Designing a minibinder against a bacterial glutathione-specific gamma-glutamylcyclotransferase

Target sequence: MTAPSPAPLWIFGYGSLIWRPAFAYAERRPAWVHGFDRRFWQGSPDHRGVPGRPGRVVTLLPAPEQARCWGAIYRVAPGHEAQVLATLDHRERGGYERYEVEAIVAADGERVPSVLVYVATPANPHWLGEAALEDIARQVARSVGPSGPNAEYVLRLAESLVEMGARDDHVEALAALVARECQARG

Starting binder: EMEFMSITLKNGDIVEVPAWIFKETAEDLGNEYVRQMKEEGKDYTLEEVYDFVLDQIINIILQ

Backbone model:
Amino acid sequence: MTAPSPAPLWIFGYGSLIWRPAFAYAERRPAWVHGFDRRFWQGSPDHRGVPGRPGRVVTLLPAPEQARCWGAIYRVAPGHEAQVLATLDHRERGGYERYEVEAIVAADGERVPSVLVYVATPANPHWLGEAALEDIARQVARSVGPSGPNAEYVLRLAESLVEMGARDDHVEALAALVARECQARG
Amino acid sequence: EMEFMSITLKNGDIVEVPAWIFKETAEDLGNEYVRQMKEEGKDYTLEEVYDFVLDQIINIILQ
């Protein structure tokens, strides 16, 4: 009698995980999820900005089912599941909530159920919420934190989505505005 | 090749963080904590600085 194989643990990355995964993984697949919009409504006073001058990073907002949010799904390396979950679930104490979603693999349309995603909500202490895209771009262009310029984050996200063949009109528009702001200042 | 640090938090949880994030951010995060404490007129220990830095690094991972 043998133990059944453990079910794979999948994580959906929609921000920096797309270009810089931060946990051990065995597999990475470009994918999208239904029913979410990606928005730069989460504040970053501790890595893409400083207290009093926070940067902006992405979170997900509920949206109509037809909405698609592109990113990557990662299968956590076998044997690392508990440590990875402990690391990621620590963020729930900081105002991120964990959900389970179905992801659709870009290459073949495979449905992957029960993929975990971590989302900042208005209850997050650093939530900034909605602002005009031009105001977000100006904020991003001025913000620098321990992880580097906020503009780098936005431009890397836009580049990474294009490289995987994804379209995100919101990210594309913001990246264009940020690039213009950075050129005007420098 | 990604290198990881296993860290035991005060609550007993063991977490894994990539070494690169520590290298890139730890000094600046530590300096920011110290700056905040000085502005508030509060004492701090090196252990408290380290604990703050680890908590912030974990928060950065998914952003």

Every structure and binding effect described here was computed, and none was measured.

1. Binder Asn59 to Met changed a second-helix residue whose backbone hydrogen-bonded to target Arg91. The predicted call: binding was flat, so the starting binder remained the current lead. Met kept that bond and rested against target Arg91 and Gly94, apparently adding too little to matter.

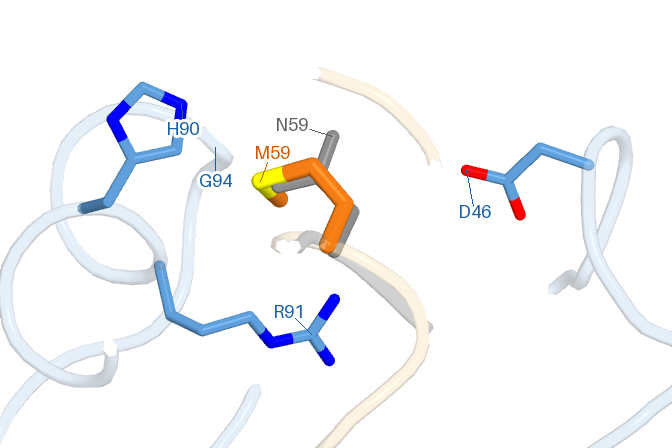
Asn59 to Met near target Arg91 and Gly94, with the old side chain gray, the new one orange and target residues blue. Each close-up shows one of several predicted models, with close polar atoms joined by dashes; the description keeps to bonds found in a majority of the models.

2. Asn59 to Trp put a large ring at the same Arg91 contact. This mutation disfavored predicted binding and was dropped. No reliable pose emerged; perhaps a site that accepted flexible Met could not fit a rigid indole.

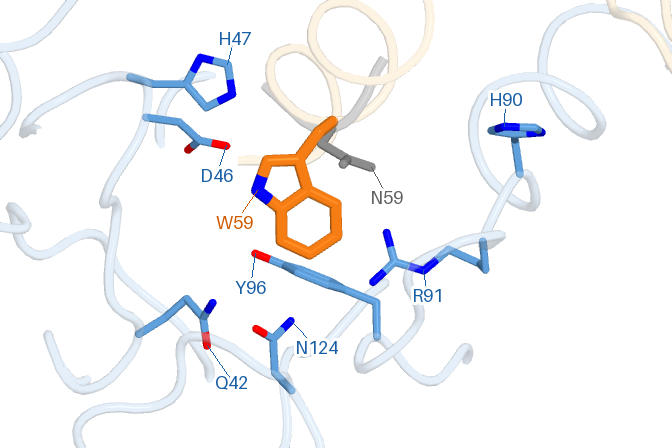
Asn59 to Trp near target Asp46, His90 and Arg91.

3. Glu32 to Asp shortened a first-helix residue touching target Pro51, while Ile60 to Lys charged a second-helix residue against target His47. The pair left the predicted hold looser than the current lead's. The placement was uncertain, and neither mutation could be singled out.

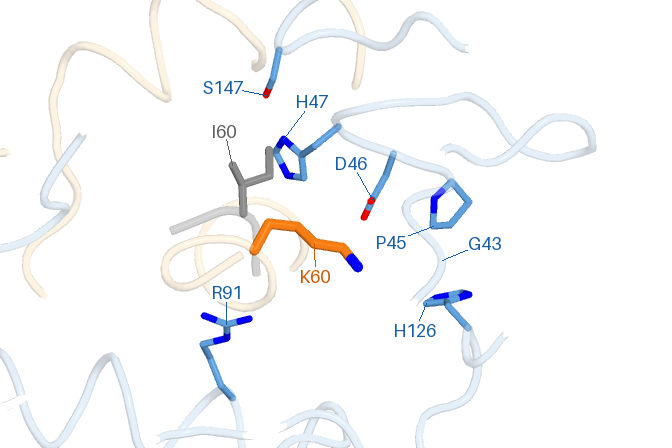
Ile60 to Lys near target Asp46 and His47.

4. Thr25 to Leu, in the first helix, replaced a residue lying against target Pro146 and Ser147. The prediction: a better binder, which became the current lead. Leu sat on Pro146, and binder Ile60 gained contact with target Asp46, though binder Asp28 lost Pro146. Leucine probably suited both the nonpolar proline ring and its own helix better than threonine.

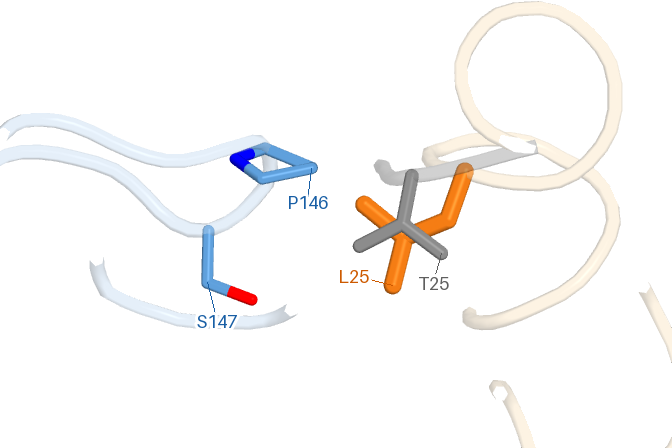
Thr25 to Leu beside target Pro146 and Ser147.

5. This design combined Phe4 to Tyr, Asp13 to Glu and Glu16 to Ile in the strands with Ile60 to Val. Respectively, the old residues touched target Phe23 and Ala24, grazed Ala86, hydrogen-bonded to His80 and Thr87, and met Asp46 and His47. Predicted binding went down, and the set was discarded. Tyr4 bonded to the target's Ala24 backbone and Glu13 to His90 and Arg93, but Ile16 lost the His80 bond and Val60 lost Asp46. Those losses may have outweighed the new polar contacts.

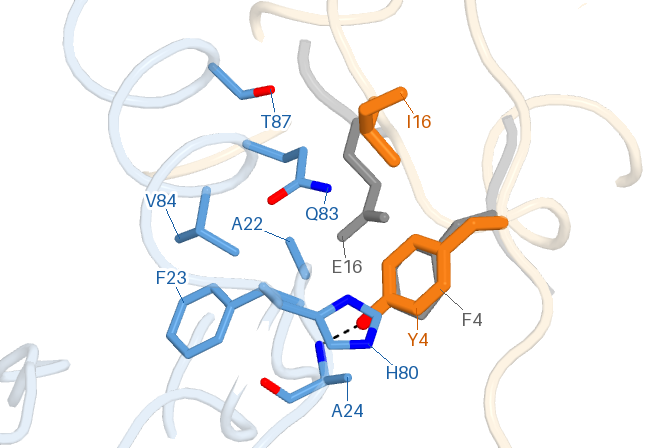
Glu16 to Ile and Phe4 to Tyr near target His80, Gln83, Phe23 and Ala24.

6. Val15 to Arg and Glu16 to Gln changed strand residues along target His80, Gln83, Ala86 and Thr87. With them came Ile60 to Thr, against target Asp46 and His47, and Leu62 to Val, in the tail against target Leu88 and Tyr118. Together they strongly disfavored predicted binding and were dropped. No pose was dependable, possibly because three hydrophobic contacts shrank or turned polar at once.

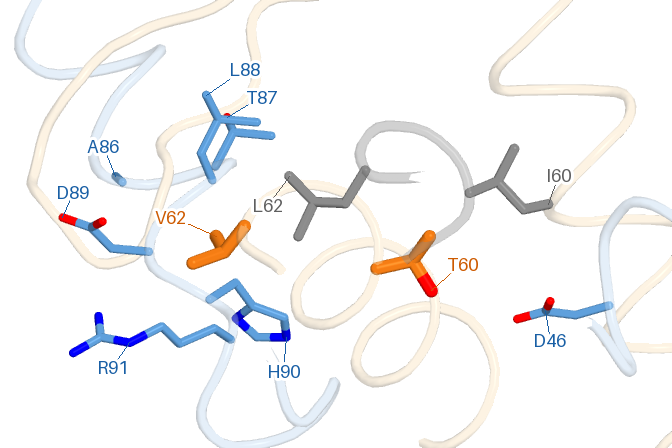
Ile60 to Thr and Leu62 to Val, overlaid on the earlier pose near target Asp46, Leu88 and Arg91.

7. Ile14 to Lys and Leu29 to Asn altered residues that only brushed the target. They accompanied Ile58 to Leu, against target Thr87 and His90, and Gln63 to Met, at the terminal residue hydrogen-bonded to target Ser44, Asp46 and Tyr153. The modelled hold became much looser, so the current lead stood. The binder had no settled position; losing the polar Gln63 side chain was one plausible cause.

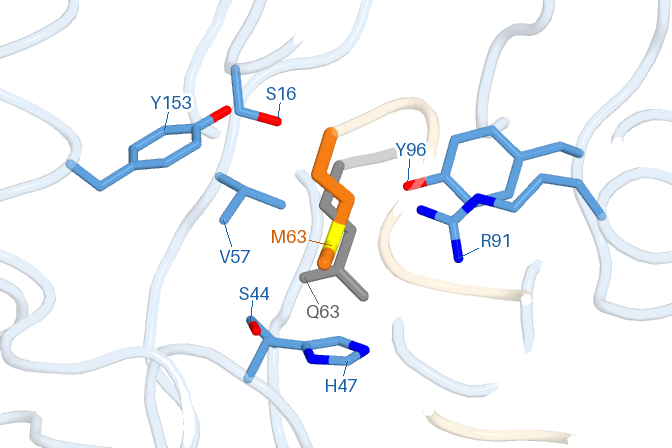
Gln63 to Met near target Ser44, His47, Val57 and Tyr153.

8. Val17 to Ile changed a strand residue grazing target Thr87. Gln56 to Lys and Asn59 to Met changed helix residues that touched and skimmed target Asp46, respectively, and Leu62 to Phe enlarged the contact with target Leu88 and Tyr118. The computed result: a far better binder, and the new current lead. Phe62 nestled among target Leu17, Ala22, Phe23, Thr87, Leu88 and Arg91. Lys56 formed a salt bridge with Asp46, Met59 reached Arg91, Gly94 and Tyr96, and Ile17 made no lasting contact. Binder Gln63 traded its Ser44 and Asp46 bonds for one to Tyr96. A filled pocket and complementary charge were likely contributors, though neither was tested alone.

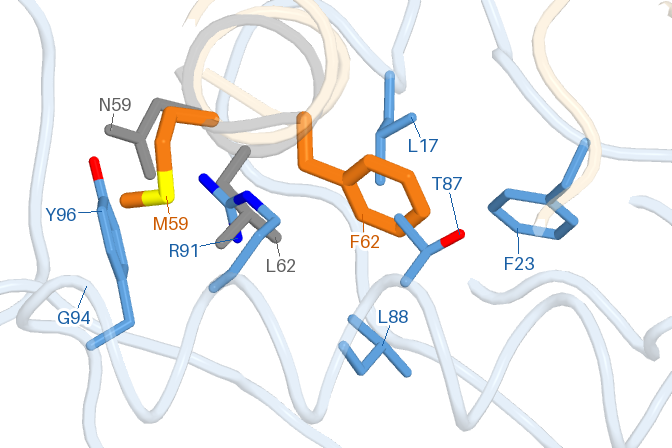
Leu62 to Phe and Asn59 to Met among target Leu17, Phe23, Leu88, Arg91 and Tyr96.

9. Leu29 to Ala and Arg35 to Lys changed marginal first-helix contacts. Phe62 to Asp replaced the pocket residue, and Gln63 to Lys replaced a partner of target Ser16, Val57, Tyr96 and Tyr153. The predicted call: binding was sharply down, and nothing was kept. No trustworthy pose formed, plausibly because burying a carboxylate in a greasy pocket is costly.

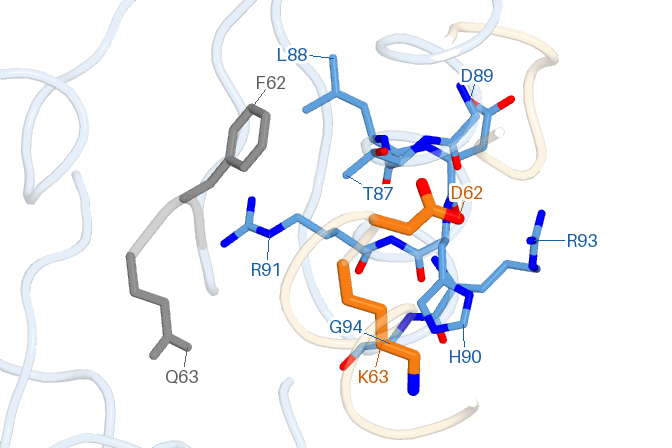
Gln63 to Lys and Phe62 to Asp, overlaid on the earlier pose near target Thr87, Leu88 and Arg91.

10. Leu25 to Tyr, Glu32 to Asp, Ile58 to Tyr and Phe62 to Ser altered, in order, the contacts with target Pro146 and Ser147, Pro51, Thr87 and His90, and the pocket. The combination heavily disfavored modelled binding and was rejected. Docking was unreliable. Serine would leave the pocket largely empty, though the other mutations could also have hurt.

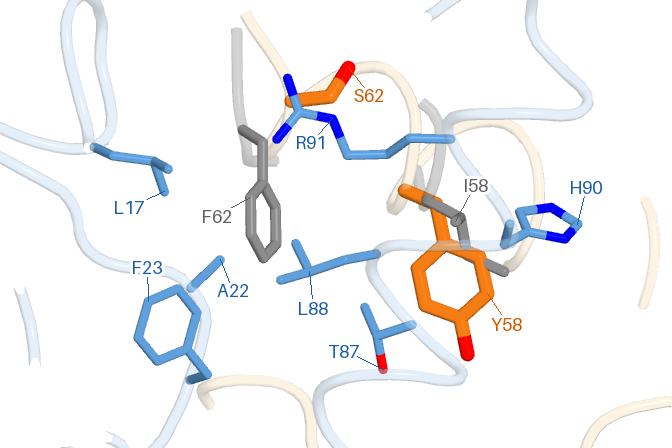
Phe62 to Ser and Ile58 to Tyr near target Leu17, Phe23, Thr87 and His90.

11. Met2 to Ile changed an N-terminal residue brushing target Pro21, and Ile61 to Met changed a second-helix residue on target Ala22. The predicted hold tightened, making this the current lead. Ile2 only skimmed Pro21 and Phe23, while Met61 spanned Ala22 and Thr87. Its longer reach seemed the likelier explanation, but the two were not separated.

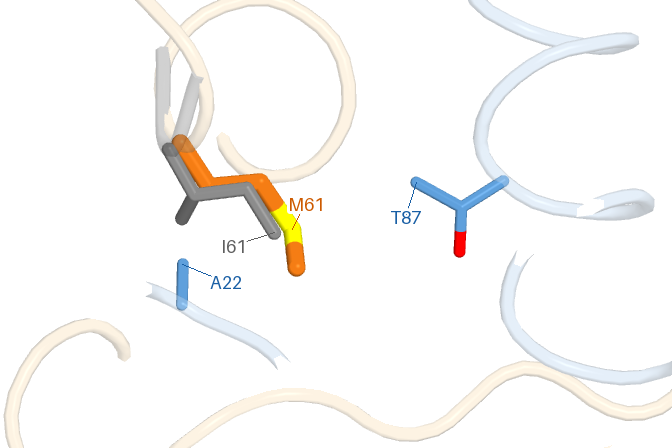
Ile61 to Met beside target Ala22 and Thr87.

12. This design joined Leu25 to Gln, on target Pro146 and Ser147, with three second-helix mutations. Asp55 to Tyr replaced a hydrogen-bond partner of target His90, while Ile58 to Asn and Ile60 to Asn replaced contacts with Thr87 and His90, and Asp46 and His47. The forecast: a much worse binder, not retained. The pose shifted, with the three amides bonding to the target backbone at Pro21, Thr87 and Arg20, and Tyr55 to Asp46. These bonds apparently could not replace hydrophobic packing.

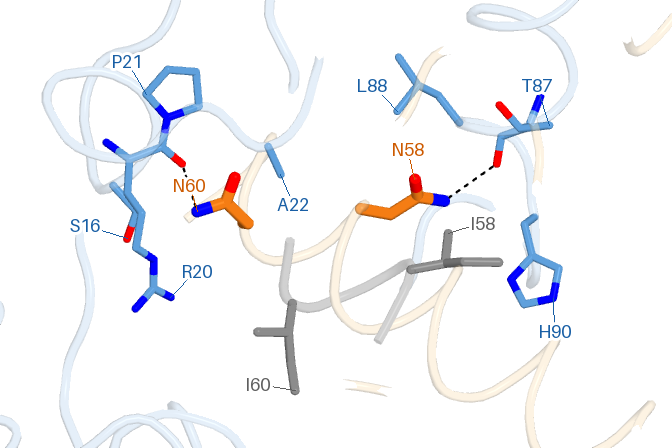
Ile58 to Asn and Ile60 to Asn near target Arg20, Thr87 and Leu88.

13. Asp28 to Ala trimmed a first-helix residue touching target Pro146. Predicted binding was flat, and the current lead stayed. Ala still met Pro146, suggesting that the carboxylate contributed little.

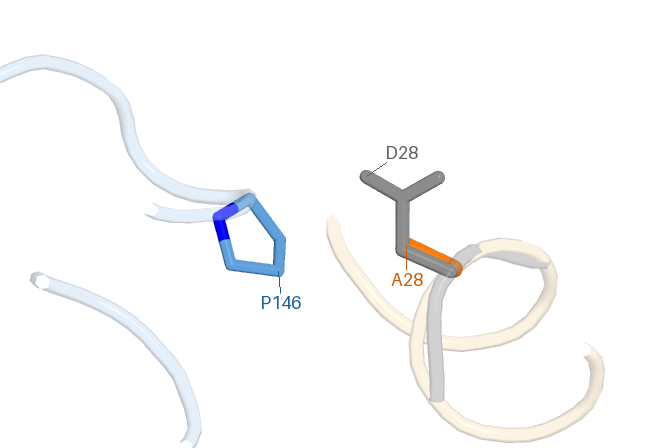
Asp28 to Ala beside target Pro146.

14. Glu24 to Lys reversed a first-helix charge paired with target Arg20, and Asp55 to Leu replaced the partner of target His90. Ile2 to Leu and Leu29 to Met changed glancing contacts. The set strongly disfavored predicted binding and was dropped. Lys24 lay against target Ser147, Leu55 touched His90 without bonding, and several first-helix contacts disappeared. The lost salt bridge was a likely factor.

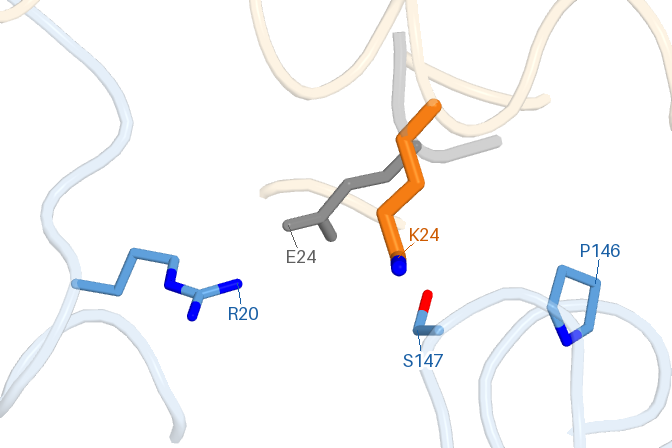
Glu24 to Lys near target Arg20, Pro146 and Ser147.

15. Leu25 to Gln, at the target's Pro146 and Ser147, was paired with Arg35 to Gln, which had no persistent contact. The predicted hold stayed about as it was, and so did the current lead. In a different pose, Gln25 hydrogen-bonded to target Arg20 and the Pro21 backbone, perhaps offsetting the lost packing.

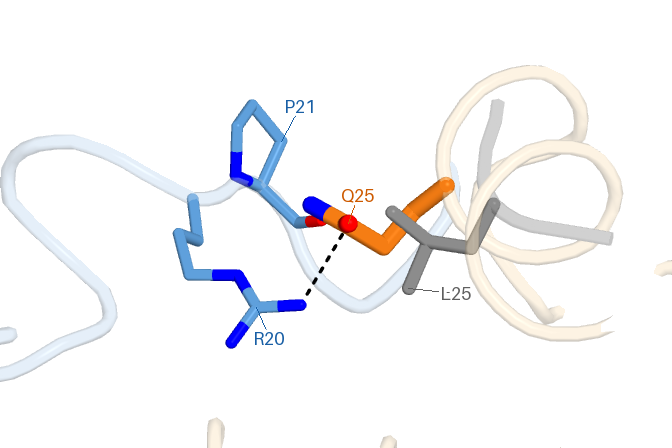
Leu25 to Gln near target Arg20 and Pro21, with the old binder overlaid on the new pose.

16. Ala26 to Ser changed a first-helix residue clear of the target, alongside Asp28 to Ala on target Pro146. The prediction: essentially no change in binding, so neither was adopted. Ser26 stayed out of contact and Ala28 kept Pro146, leaving the interface much the same.

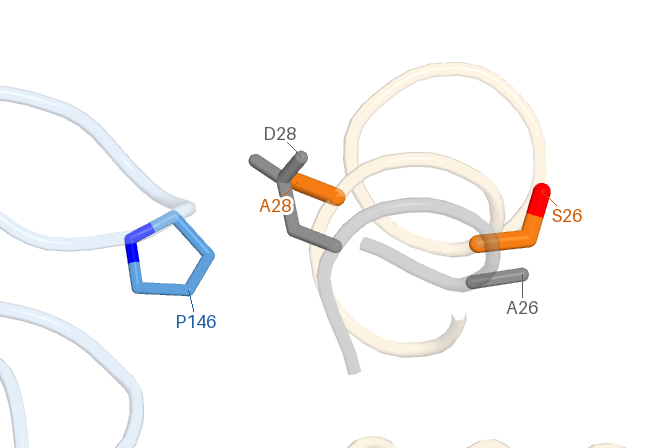
Asp28 to Ala and Ala26 to Ser, shown with target Pro146.

17. Leu25 to Phe enlarged the contact with target Pro146 and Ser147, and Glu32 to Asp shortened the one with Pro51. The computed call: binding was far down, and the pair was discarded. Phe25 kept both partners, but Asp32 lost Pro51, binder Ile60 lost Asp46, and Phe62 lost Ala22. Either mutation might have disturbed the fit; these small losses did not fully explain the drop.

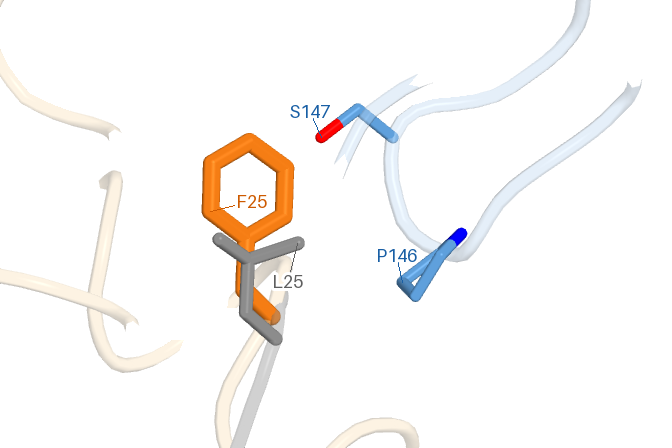
Leu25 to Phe beside target Pro146 and Ser147.

18. Ile58 to Lys replaced a residue that rested on target Thr87 and His90 and bonded through its backbone to Arg91. This lone mutation strongly disfavored predicted binding and was rejected. The pose changed and Lys58 found no stable partner, suggesting that the site needed a hydrophobic side chain.

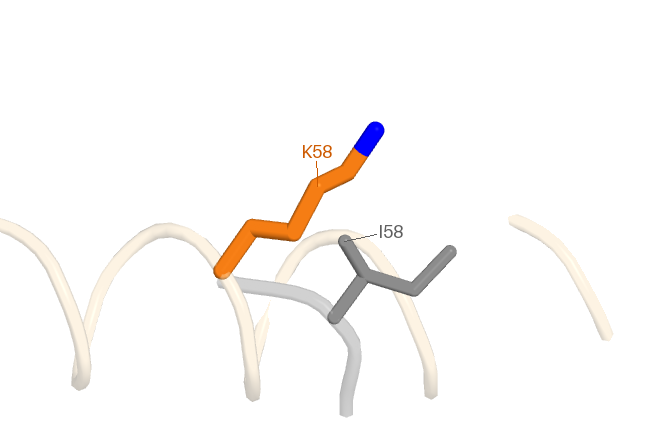
Ile58 to Lys, with the old binder overlaid on the new pose and no target residue close enough to draw.

The best overall was design 11, predicted to bind far better than the start, with a confidently modelled interface. It carried Met2 to Ile, Val17 to Ile, Thr25 to Leu, Gln56 to Lys, Asn59 to Met, Ile61 to Met and Leu62 to Phe.

Final binder: EIEFMSITLKNGDIVEIPAWIFKELAEDLGNEYVRQMKEEGKDYTLEEVYDFVLDKIIMIMFQ

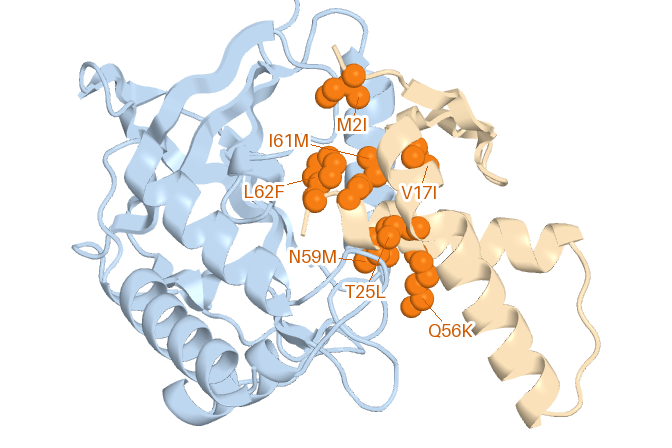
The final complex, with the target pale blue, the binder pale orange and side chains that differ from the start as orange spheres.

The predictions favored a hydrophobic C-terminal anchor: binder Phe62 in the pocket around target Leu17, Phe23 and Leu88, Ile58 on Thr87 and His90, Met61 across Ala22 and Thr87, and Ile60 against Asp46 and His47. Leu25 suited target Pro146, although Gln was tolerated in another pose. Around these, the favored designs paired binder Glu24 with target Arg20, Lys56 with Asp46, Glu16 with His80, Asp55 with His90 and Gln63 with Tyr96. Position 28 tolerated Ala.

The clearest things to avoid were Lys at binder position 58 and Trp at 59. Polar residues at 60 or 62, aromatics at 25, Lys at 24, Asp at 32 and replacements of Gln63 also accompanied weaker predicted binding, but only in combinations, so their individual costs remained uncertain.